The target is ABC-three component system middle component 7, from Gammaproteobacteria.

Target sequence: MITPTKFTSLNESVLGKAPVILQALDASMSIHKLYSLVEKRFEDAGEFLYAIDVLYVLDAIQVDLVTGMVHKC

Starting nanobody, numbered sequentially rather than by an antibody scheme: QVQLQESGGGLVQPGGSLRLSCAASGRISGLNPMSWFRQAPGKEREFVAVASSLTRLTFYADSVQGRFTVSRDDAKNTVYLQMNSLKPEDTAVYYCAIRQGPSLYSAKEYWGQGTQVTVSA

Folding the sequences together gives this model.
Amino acid sequence: MITPTKFTSLNESVLGKAPVILQALDASMSIHKLYSLVEKRFEDAGEFLYAIDVLYVLDAIQVDLVTGMVHKC
Amino acid sequence: QVQLQESGGGLVQPGGSLRLSCAASGRISGLNPMSWFRQAPGKEREFVAVASSLTRLTFYADSVQGRFTVSRDDAKNTVYLQMNSLKPEDTAVYYCAIRQGPSLYSAKEYWGQGTQVTVSA
Repeated sequence: MITPTKFTSLNESVLGKAPVILQALDASMSIHKLYSLVEKRFEDAGEFLYAIDVLYVLDAIQVDLVTGMVHKC
Repeated sequence: QVQLQESGGGLVQPGGSLRLSCAASGRISGLNPMSWFRQAPGKEREFVAVASSLTRLTFYADSVQGRFTVSRDDAKNTVYLQMNSLKPEDTAVYYCAIRQGPSLYSAKEYWGQGTQVTVSA
């Protein structure tokens, strides 16, 4: 990004919306509860799950694939 | 640079089933949740279901929960929507969408052309 493009992309991108998820996540909660808290900040659940996958790759959250519980790292 | 092609739509009686497919082609890489949307005549496009590419999470609209199942075959870059217990209210054009980006910092949404599903007696 360079800087202007990256700033614009970061503010409007999934990565720019990832902090919204972290701010709503208190220790742990179900993925459905988490989405209910932030859904108005996202265009749809697809954008939300992209942000979740990004946070997961970055080790910022853990996801229990059996229970659907999300934990803040 | 990504093309999506839906298939499997058709005419079915109430209570019936259909399976939609959406094949993605072009450069498919990185994180790429795949979603289904639908649009009935005179209504806004609405979310139906999404499947994550990495964490395997799925979400469904309340109106289809328990009746529809989204799944994906990553080897074929294909997402499916199994629709059971169909109702006239499910009549719509169903669209597939994939969200991916050239990097982790941005993502773009690509849409298919849609496939018609009609549920009528």

Every structure and binding outcome here is a computational prediction, not a measurement.

The first design carries Ser52Lys in the binder's CDR2, where the serine rests against target Leu49. The variant's predicted affinity comes out far behind the starting nanobody's, so the latter remains the running best. No reliable binding pose emerges. A long, charged lysine probably cannot fit where a small serine sits against a hydrophobic side chain.

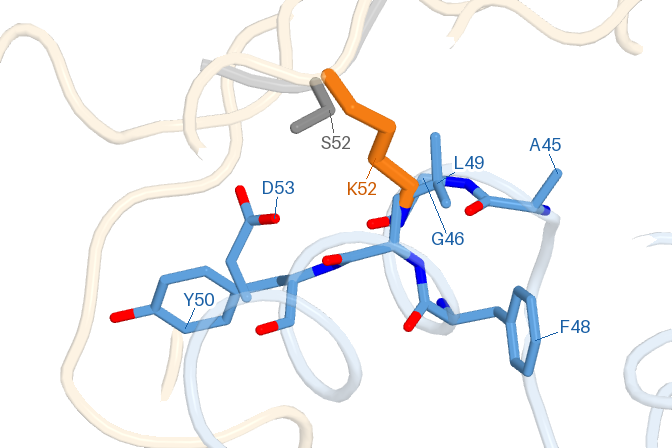
Ser52Lys overlaid on the earlier pose near target Leu49 and Asp53, with the old side chain gray, the new one orange and target residues blue. In every panel, a dashed line is a polar contact in that particular model; the text follows the consensus of the predictions, so the two can differ.

Next come Val50Trp, Arg99Tyr and Tyr105Gln. Binder Val50 in CDR2 touches target Ala45, Gly46 and Leu49. In CDR3, Arg99 forms salt bridges with target Glu43 and Asp44 and lies against Glu47 and Tyr50, while Tyr105 meets target Leu15. Modelled binding deteriorates sharply, and the set is dropped. The complex has no dependable pose. Tryptophan may crowd the helix at target Gly46, but any of the three could be responsible.

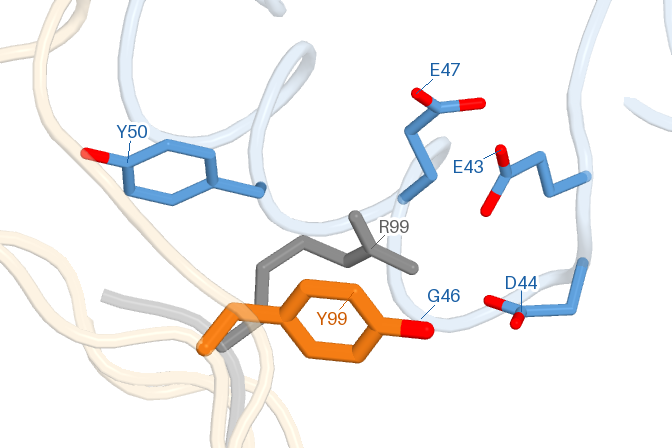
Arg99Tyr overlaid on the earlier pose, near target Glu43, Asp44 and Tyr50.

Another design combines Leu54Phe, Phe59Ser and Arg99His, the last again replacing the salt-bridging arginine. In CDR2, Leu54 touches target Asp53 and Tyr56, with a backbone hydrogen bond to Asp53, and Phe59 nestles among target Ile31, His32, Tyr35, Ala45, Phe48 and Leu49. Computationally, this binder compares very unfavorably with the running best. Its placement is uncertain. Emptying the largely hydrophobic pocket around binder Phe59 is a plausible cause, though not an isolated one.

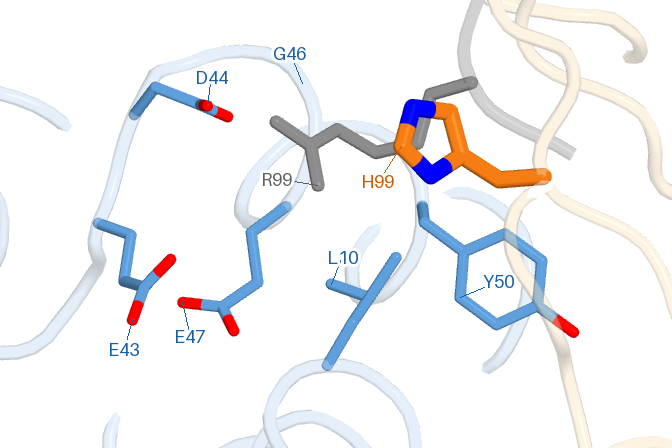
Arg99His beside target Glu43, Asp44, Glu47 and Tyr50.

Leu54His changes only the leucine lying against target Asp53 and Tyr56. In silico, it should leave affinity about the same, and it is not kept. Histidine trades those contacts for target Val57. Meanwhile, binder Ser53 gains a hydrogen bond to target Asp53, binder Phe47 reaches target Asp44, and binder Leu104 reaches target Leu58. The gains and losses apparently cancel.

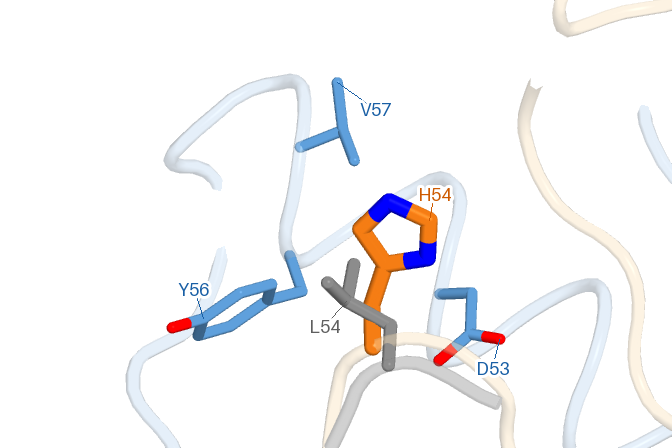
Leu54His with target Asp53, Tyr56 and Val57.

Ser52Tyr replaces the serine against target Leu49, and Glu109Asp shortens a CDR3 residue lying near the like charges of target Glu43 and Asp44. Against the running best, the variant loses heavily on predicted affinity. No convincing pose is found. Aspartate keeps the negative charge, so I suspect the bulky tyrosine, though the pair cannot be separated.

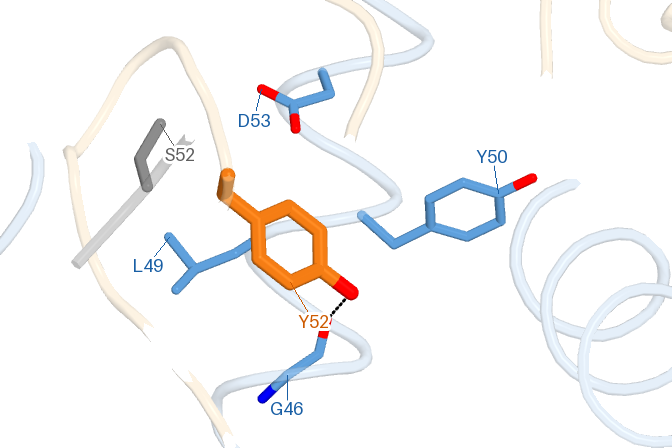
Ser52Tyr among target Gly46, Leu49, Tyr50 and Asp53.

Ser52Arg tests that same serine beside target Leu49 on its own. The prediction is a large regression from the running best, again without a trustworthy pose. Arginine could in principle pair with nearby target Asp53, but three large replacements now point to a shortage of room.

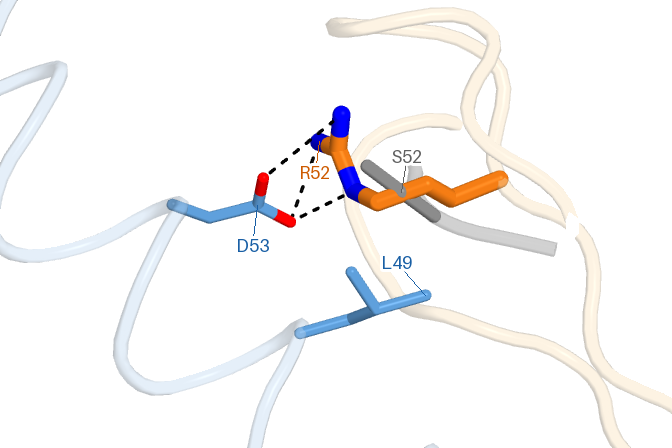
Ser52Arg next to target Leu49 and Asp53.

Leu104Val and Ala107Met both lie in CDR3, where Leu104 grazes target Tyr50 and Val54, and Ala107 rests on target Tyr50. Predicted affinity comes out even, and neither is carried forward. Val104 touches target Leu15 and Met107 stays on Tyr50. Binder Arg99 loses that tyrosine, while binder Phe47 gains target Asp44. The packing seems to be rearranged without net benefit.

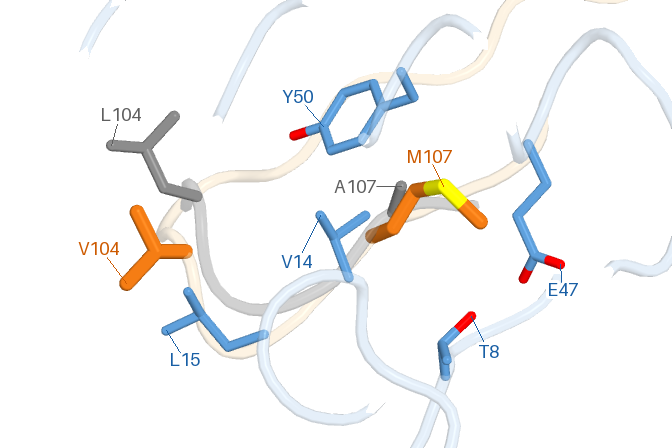
Leu104Val and Ala107Met near target Leu15, Glu47 and Tyr50.

Leu57Ile alters a CDR2 residue in contact with target Ile31 and Leu49. Modelled binding improves, making this the running best. Isoleucine keeps both partners, and binder Tyr105 picks up target Leu58. Branching closer to the backbone may suit this hydrophobic patch or steady the binder's strand, although the local contacts don't explain the gain.

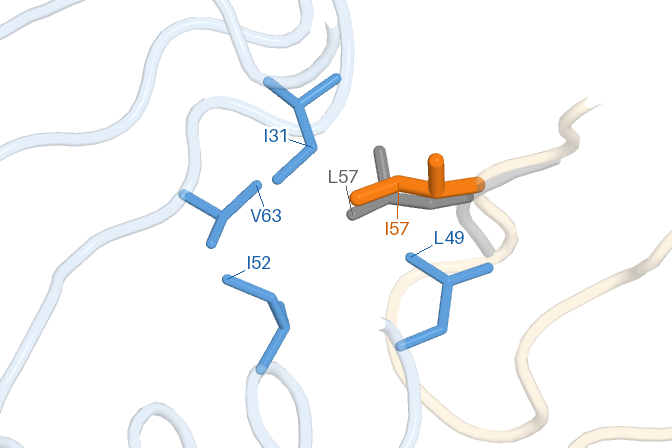
Leu57Ile with target Ile31, Leu49, Ile52 and Val63.

On that background come Leu54Ile, at the contact with target Asp53 and Tyr56, and Arg99Val, which replaces the arginine bridging to target Glu43 and Asp44 and touching Glu47 and Tyr50. Computationally, the binder compares favorably with the running best, and both mutations are carried forward.

Ile54 keeps its partners, and both it and binder Thr55 gain backbone hydrogen bonds to target Asp53. Val99 sits against target Gly46 and Tyr50, while a few contacts elsewhere lapse, including binder Phe59 with target Leu49. The salt bridges appear dispensable, perhaps because exposed charges interact nearly as well with water. Neither mutation can take sole credit.

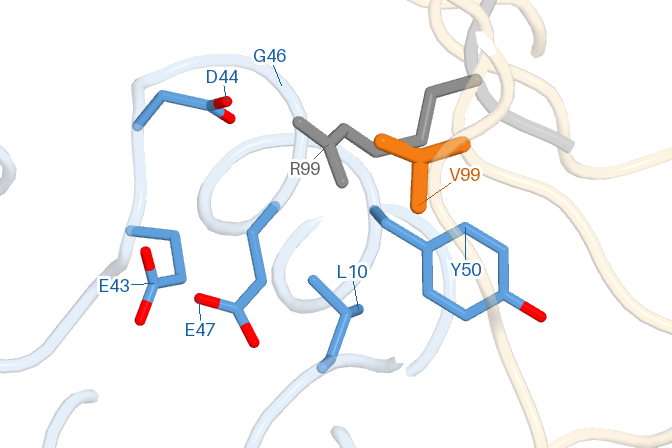
Arg99Val near target Glu43, Asp44, Gly46 and Tyr50.

Ser35Thr adds a methyl group at the end of CDR1, where the serine just brushes target Gly46. In silico, it should lower affinity, so the serine stays. Threonine makes the same marginal contact, which leaves the loss unexplained. The extra branch might disturb the binder's own packing.

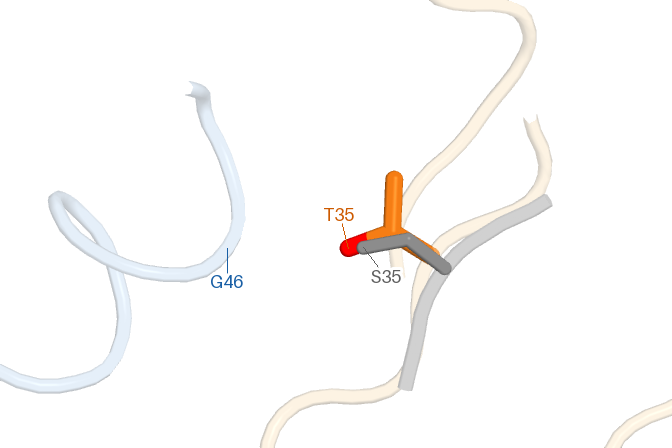
Ser35Thr opposite target Gly46.

The next design has Pro33Leu, Ser103Arg and Leu104Thr. Pro33 in CDR1 lies on target Gly46, Leu49 and Tyr50, while in CDR3 Ser103 skims target Tyr50 and Leu104 touches target Val54. The variant loses badly to the running best on predicted affinity. Leu33 keeps the proline's partners, but neither Arg103 nor Thr104 holds a stable contact. The pose shifts, and binder Phe37, Thr55 and Val99 each lose a partner. A more polar CDR3 may suit this hydrophobic surface poorly, though the larger Leu33 could also contribute.

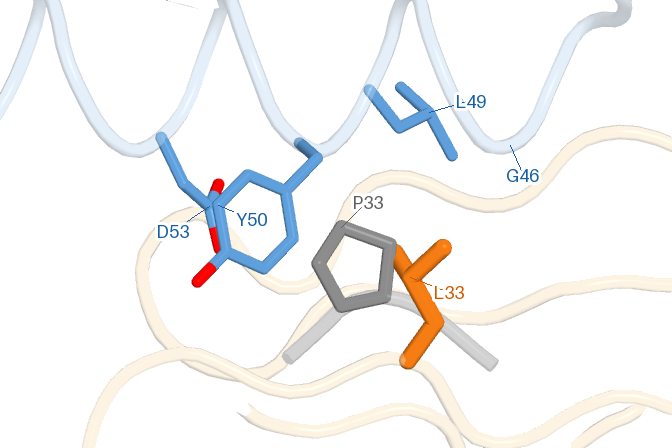
Pro33Leu against target Gly46, Leu49 and Tyr50.

Leu31Ile, Pro33Val and Lys108Pro follow. In CDR1, Leu31 touches target Tyr50, Asp53 and Val54, and Pro33 covers target Gly46, Leu49 and Tyr50. Lys108 in CDR3 leans on target Phe7. The computed result is essentially no change, and the set is not adopted. Ile31 exchanges target Asp53 for Val57, Val33 keeps the proline's contacts, and Pro108 lets go of Phe7. Binder Leu104 gains a backbone hydrogen bond to target Leu15, which may help offset the losses.

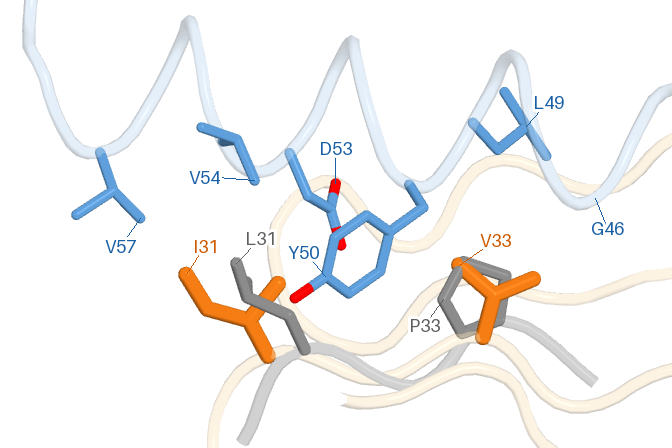
Leu31Ile and Pro33Val along target Leu49, Tyr50, Val54 and Val57.

Pro33Val appears again, now with Ser53Arg and the reversion Ile54Leu. Pro33 sits on target Gly46, Leu49 and Tyr50, and binder Ser53 hardly reaches target Asp53. Ile54 touches target Asp53 and Tyr56, with a backbone hydrogen bond to the aspartate. Predicted affinity comes out ahead, and all three enter the running best.

Val33 retains target Leu49 and Tyr50, Leu54 retains only Tyr56, and Arg53 has no consistent partner. Binder Thr55 loses target Val63 and its hydrogen bonds to Asp53, but binder Val50 gains target Ala45 and Gly46, and framework Phe47 gains target Asp44. Closer seating at that end of the helix may outweigh the lost bonds, though no single mutation can be credited.

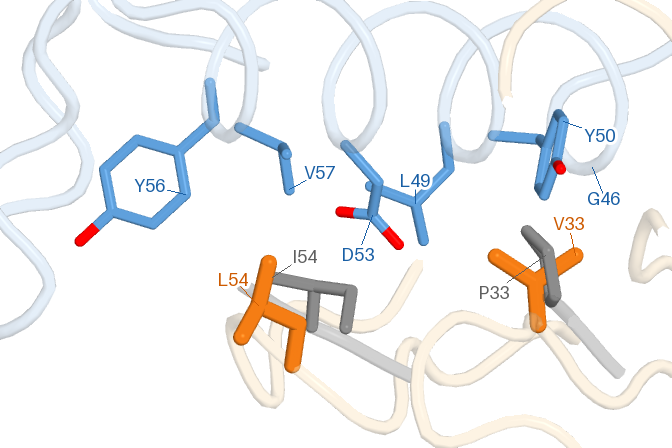
Pro33Val and Ile54Leu with target Leu49, Tyr50, Asp53 and Tyr56.

Leu54Tyr replaces the restored leucine, which now touches just target Tyr56. Modelled binding deteriorates, so leucine stays. Tyr54 contacts target Asp53 and Val57 instead, and both it and binder Thr55 hydrogen-bond to Asp53. However, binder Phe47 and Val50 give up their recent gains. Since histidine was tolerated earlier, the larger ring may be tilting the binder, at a cost the extra hydrogen bonds don't repay.

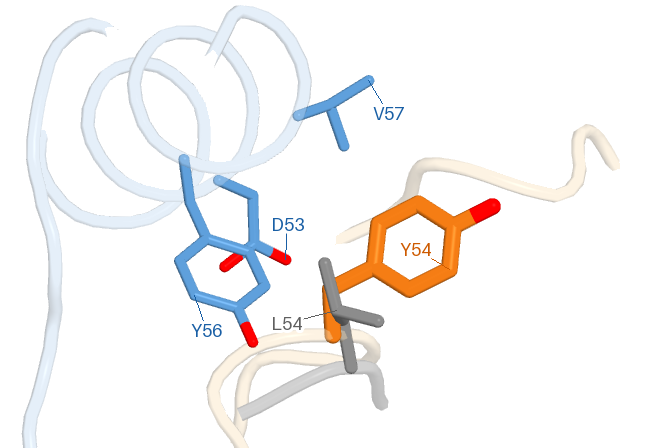
Leu54Tyr beside target Asp53, Tyr56 and Val57.

Phe59Asn and Ala107His come together. Phe59 fills the pocket lined by target Ile31, His32, Tyr35, Ala45, Phe48 and Leu49, while Ala107 touches target Tyr50 and pairs backbones with target Leu10. Computationally, this binder fares far worse than the running best. Asn59 hydrogen-bonds to His32 but packs only against Ala45. His107 stays on Tyr50 and moves its backbone bond to target Thr8, and the pose shifts. The vacated pocket is the likeliest cause, consistent with the Phe59Ser design, though neither isolates it.

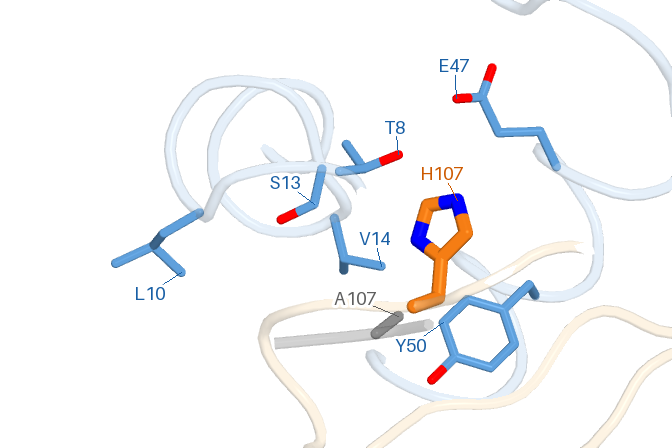
Ala107His near target Thr8, Leu10 and Tyr50.

Lys108Met removes the charge from the CDR3 side chain resting on target Phe7. In silico, it should lower affinity, and lysine is retained. Methionine keeps Phe7 and adds target Ser9, but binder Phe47 loses target Asp44 and binder Thr58 loses its backbone hydrogen bond to target His32. Those distant losses may matter more than the local gain.

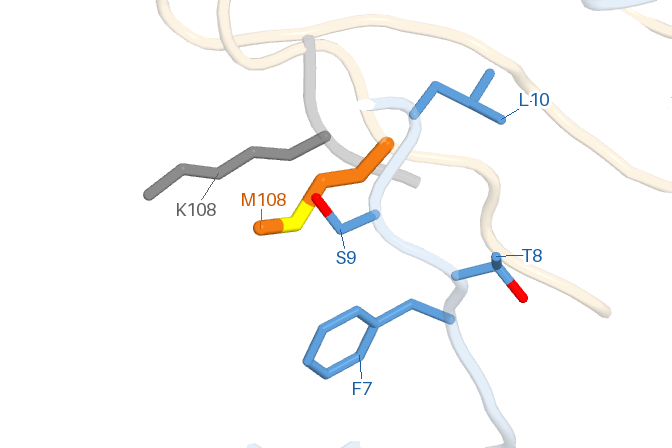
Lys108Met alongside target Phe7 and Ser9.

Leu31Lys, Leu54Arg and Gly101His span all three CDRs. Leu31 touches target Asp53 and Val57, Leu54 touches target Tyr56, and Gly101 lies just within reach of target Tyr50. The variant loses to the running best by a wide margin on predicted affinity. It has no credible pose. Replacing two packing leucines with charged residues probably costs more than target Asp53 can return, and histidine may also crowd CDR3.

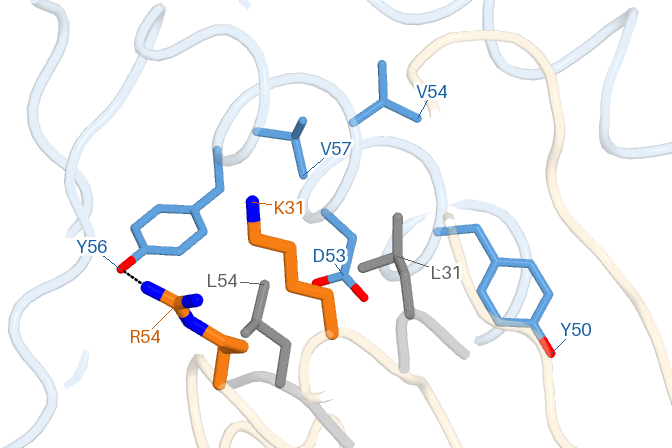
Leu31Lys and Leu54Arg near target Asp53, Tyr56 and Val57.

The best design overall carries Pro33Val, Ser53Arg, Leu57Ile and Arg99Val. It is predicted to bind far better than the starting nanobody, with a confidently modelled interface.

Final sequence: QVQLQESGGGLVQPGGSLRLSCAASGRISGLNVMSWFRQAPGKEREFVAVASRLTRITFYADSVQGRFTVSRDDAKNTVYLQMNSLKPEDTAVYYCAIVQGPSLYSAKEYWGQGTQVTVSA

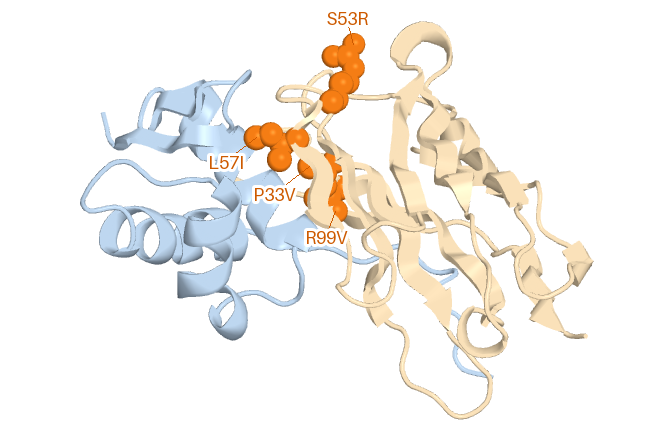
The final complex, with the target pale blue, the binder pale orange and side chains that differ from the start as orange spheres.

For this target, the predictions favor compact hydrophobic side chains around the helix bearing Leu49 and Tyr50. On the binder, that means valines at 33, 50 and 99, isoleucine at 57, and leucines at 31, 54 and 104 toward target Tyr56, Val57 and Leu58. They also favor an aromatic Phe59 in the pocket between target Ile31 and Phe48, and small serines at binder positions 35 and 52, the latter hydrogen-bonding to target Asp53. In CDR3, binder Ala107 and Glu109 pair backbones with target Leu10 and Thr8, while Lys108 and Tyr110 rest on target Phe7.

The models argue most clearly against bulk at binder position 52. They also disfavor Thr35, Tyr54 and Met108 and, on evidence from combined mutations, small polar residues at 59 and charges replacing the leucines at 31 and 54. Extra salt bridges or hydrogen bonds to the target's acidic residues do not look worth sacrificing close packing for.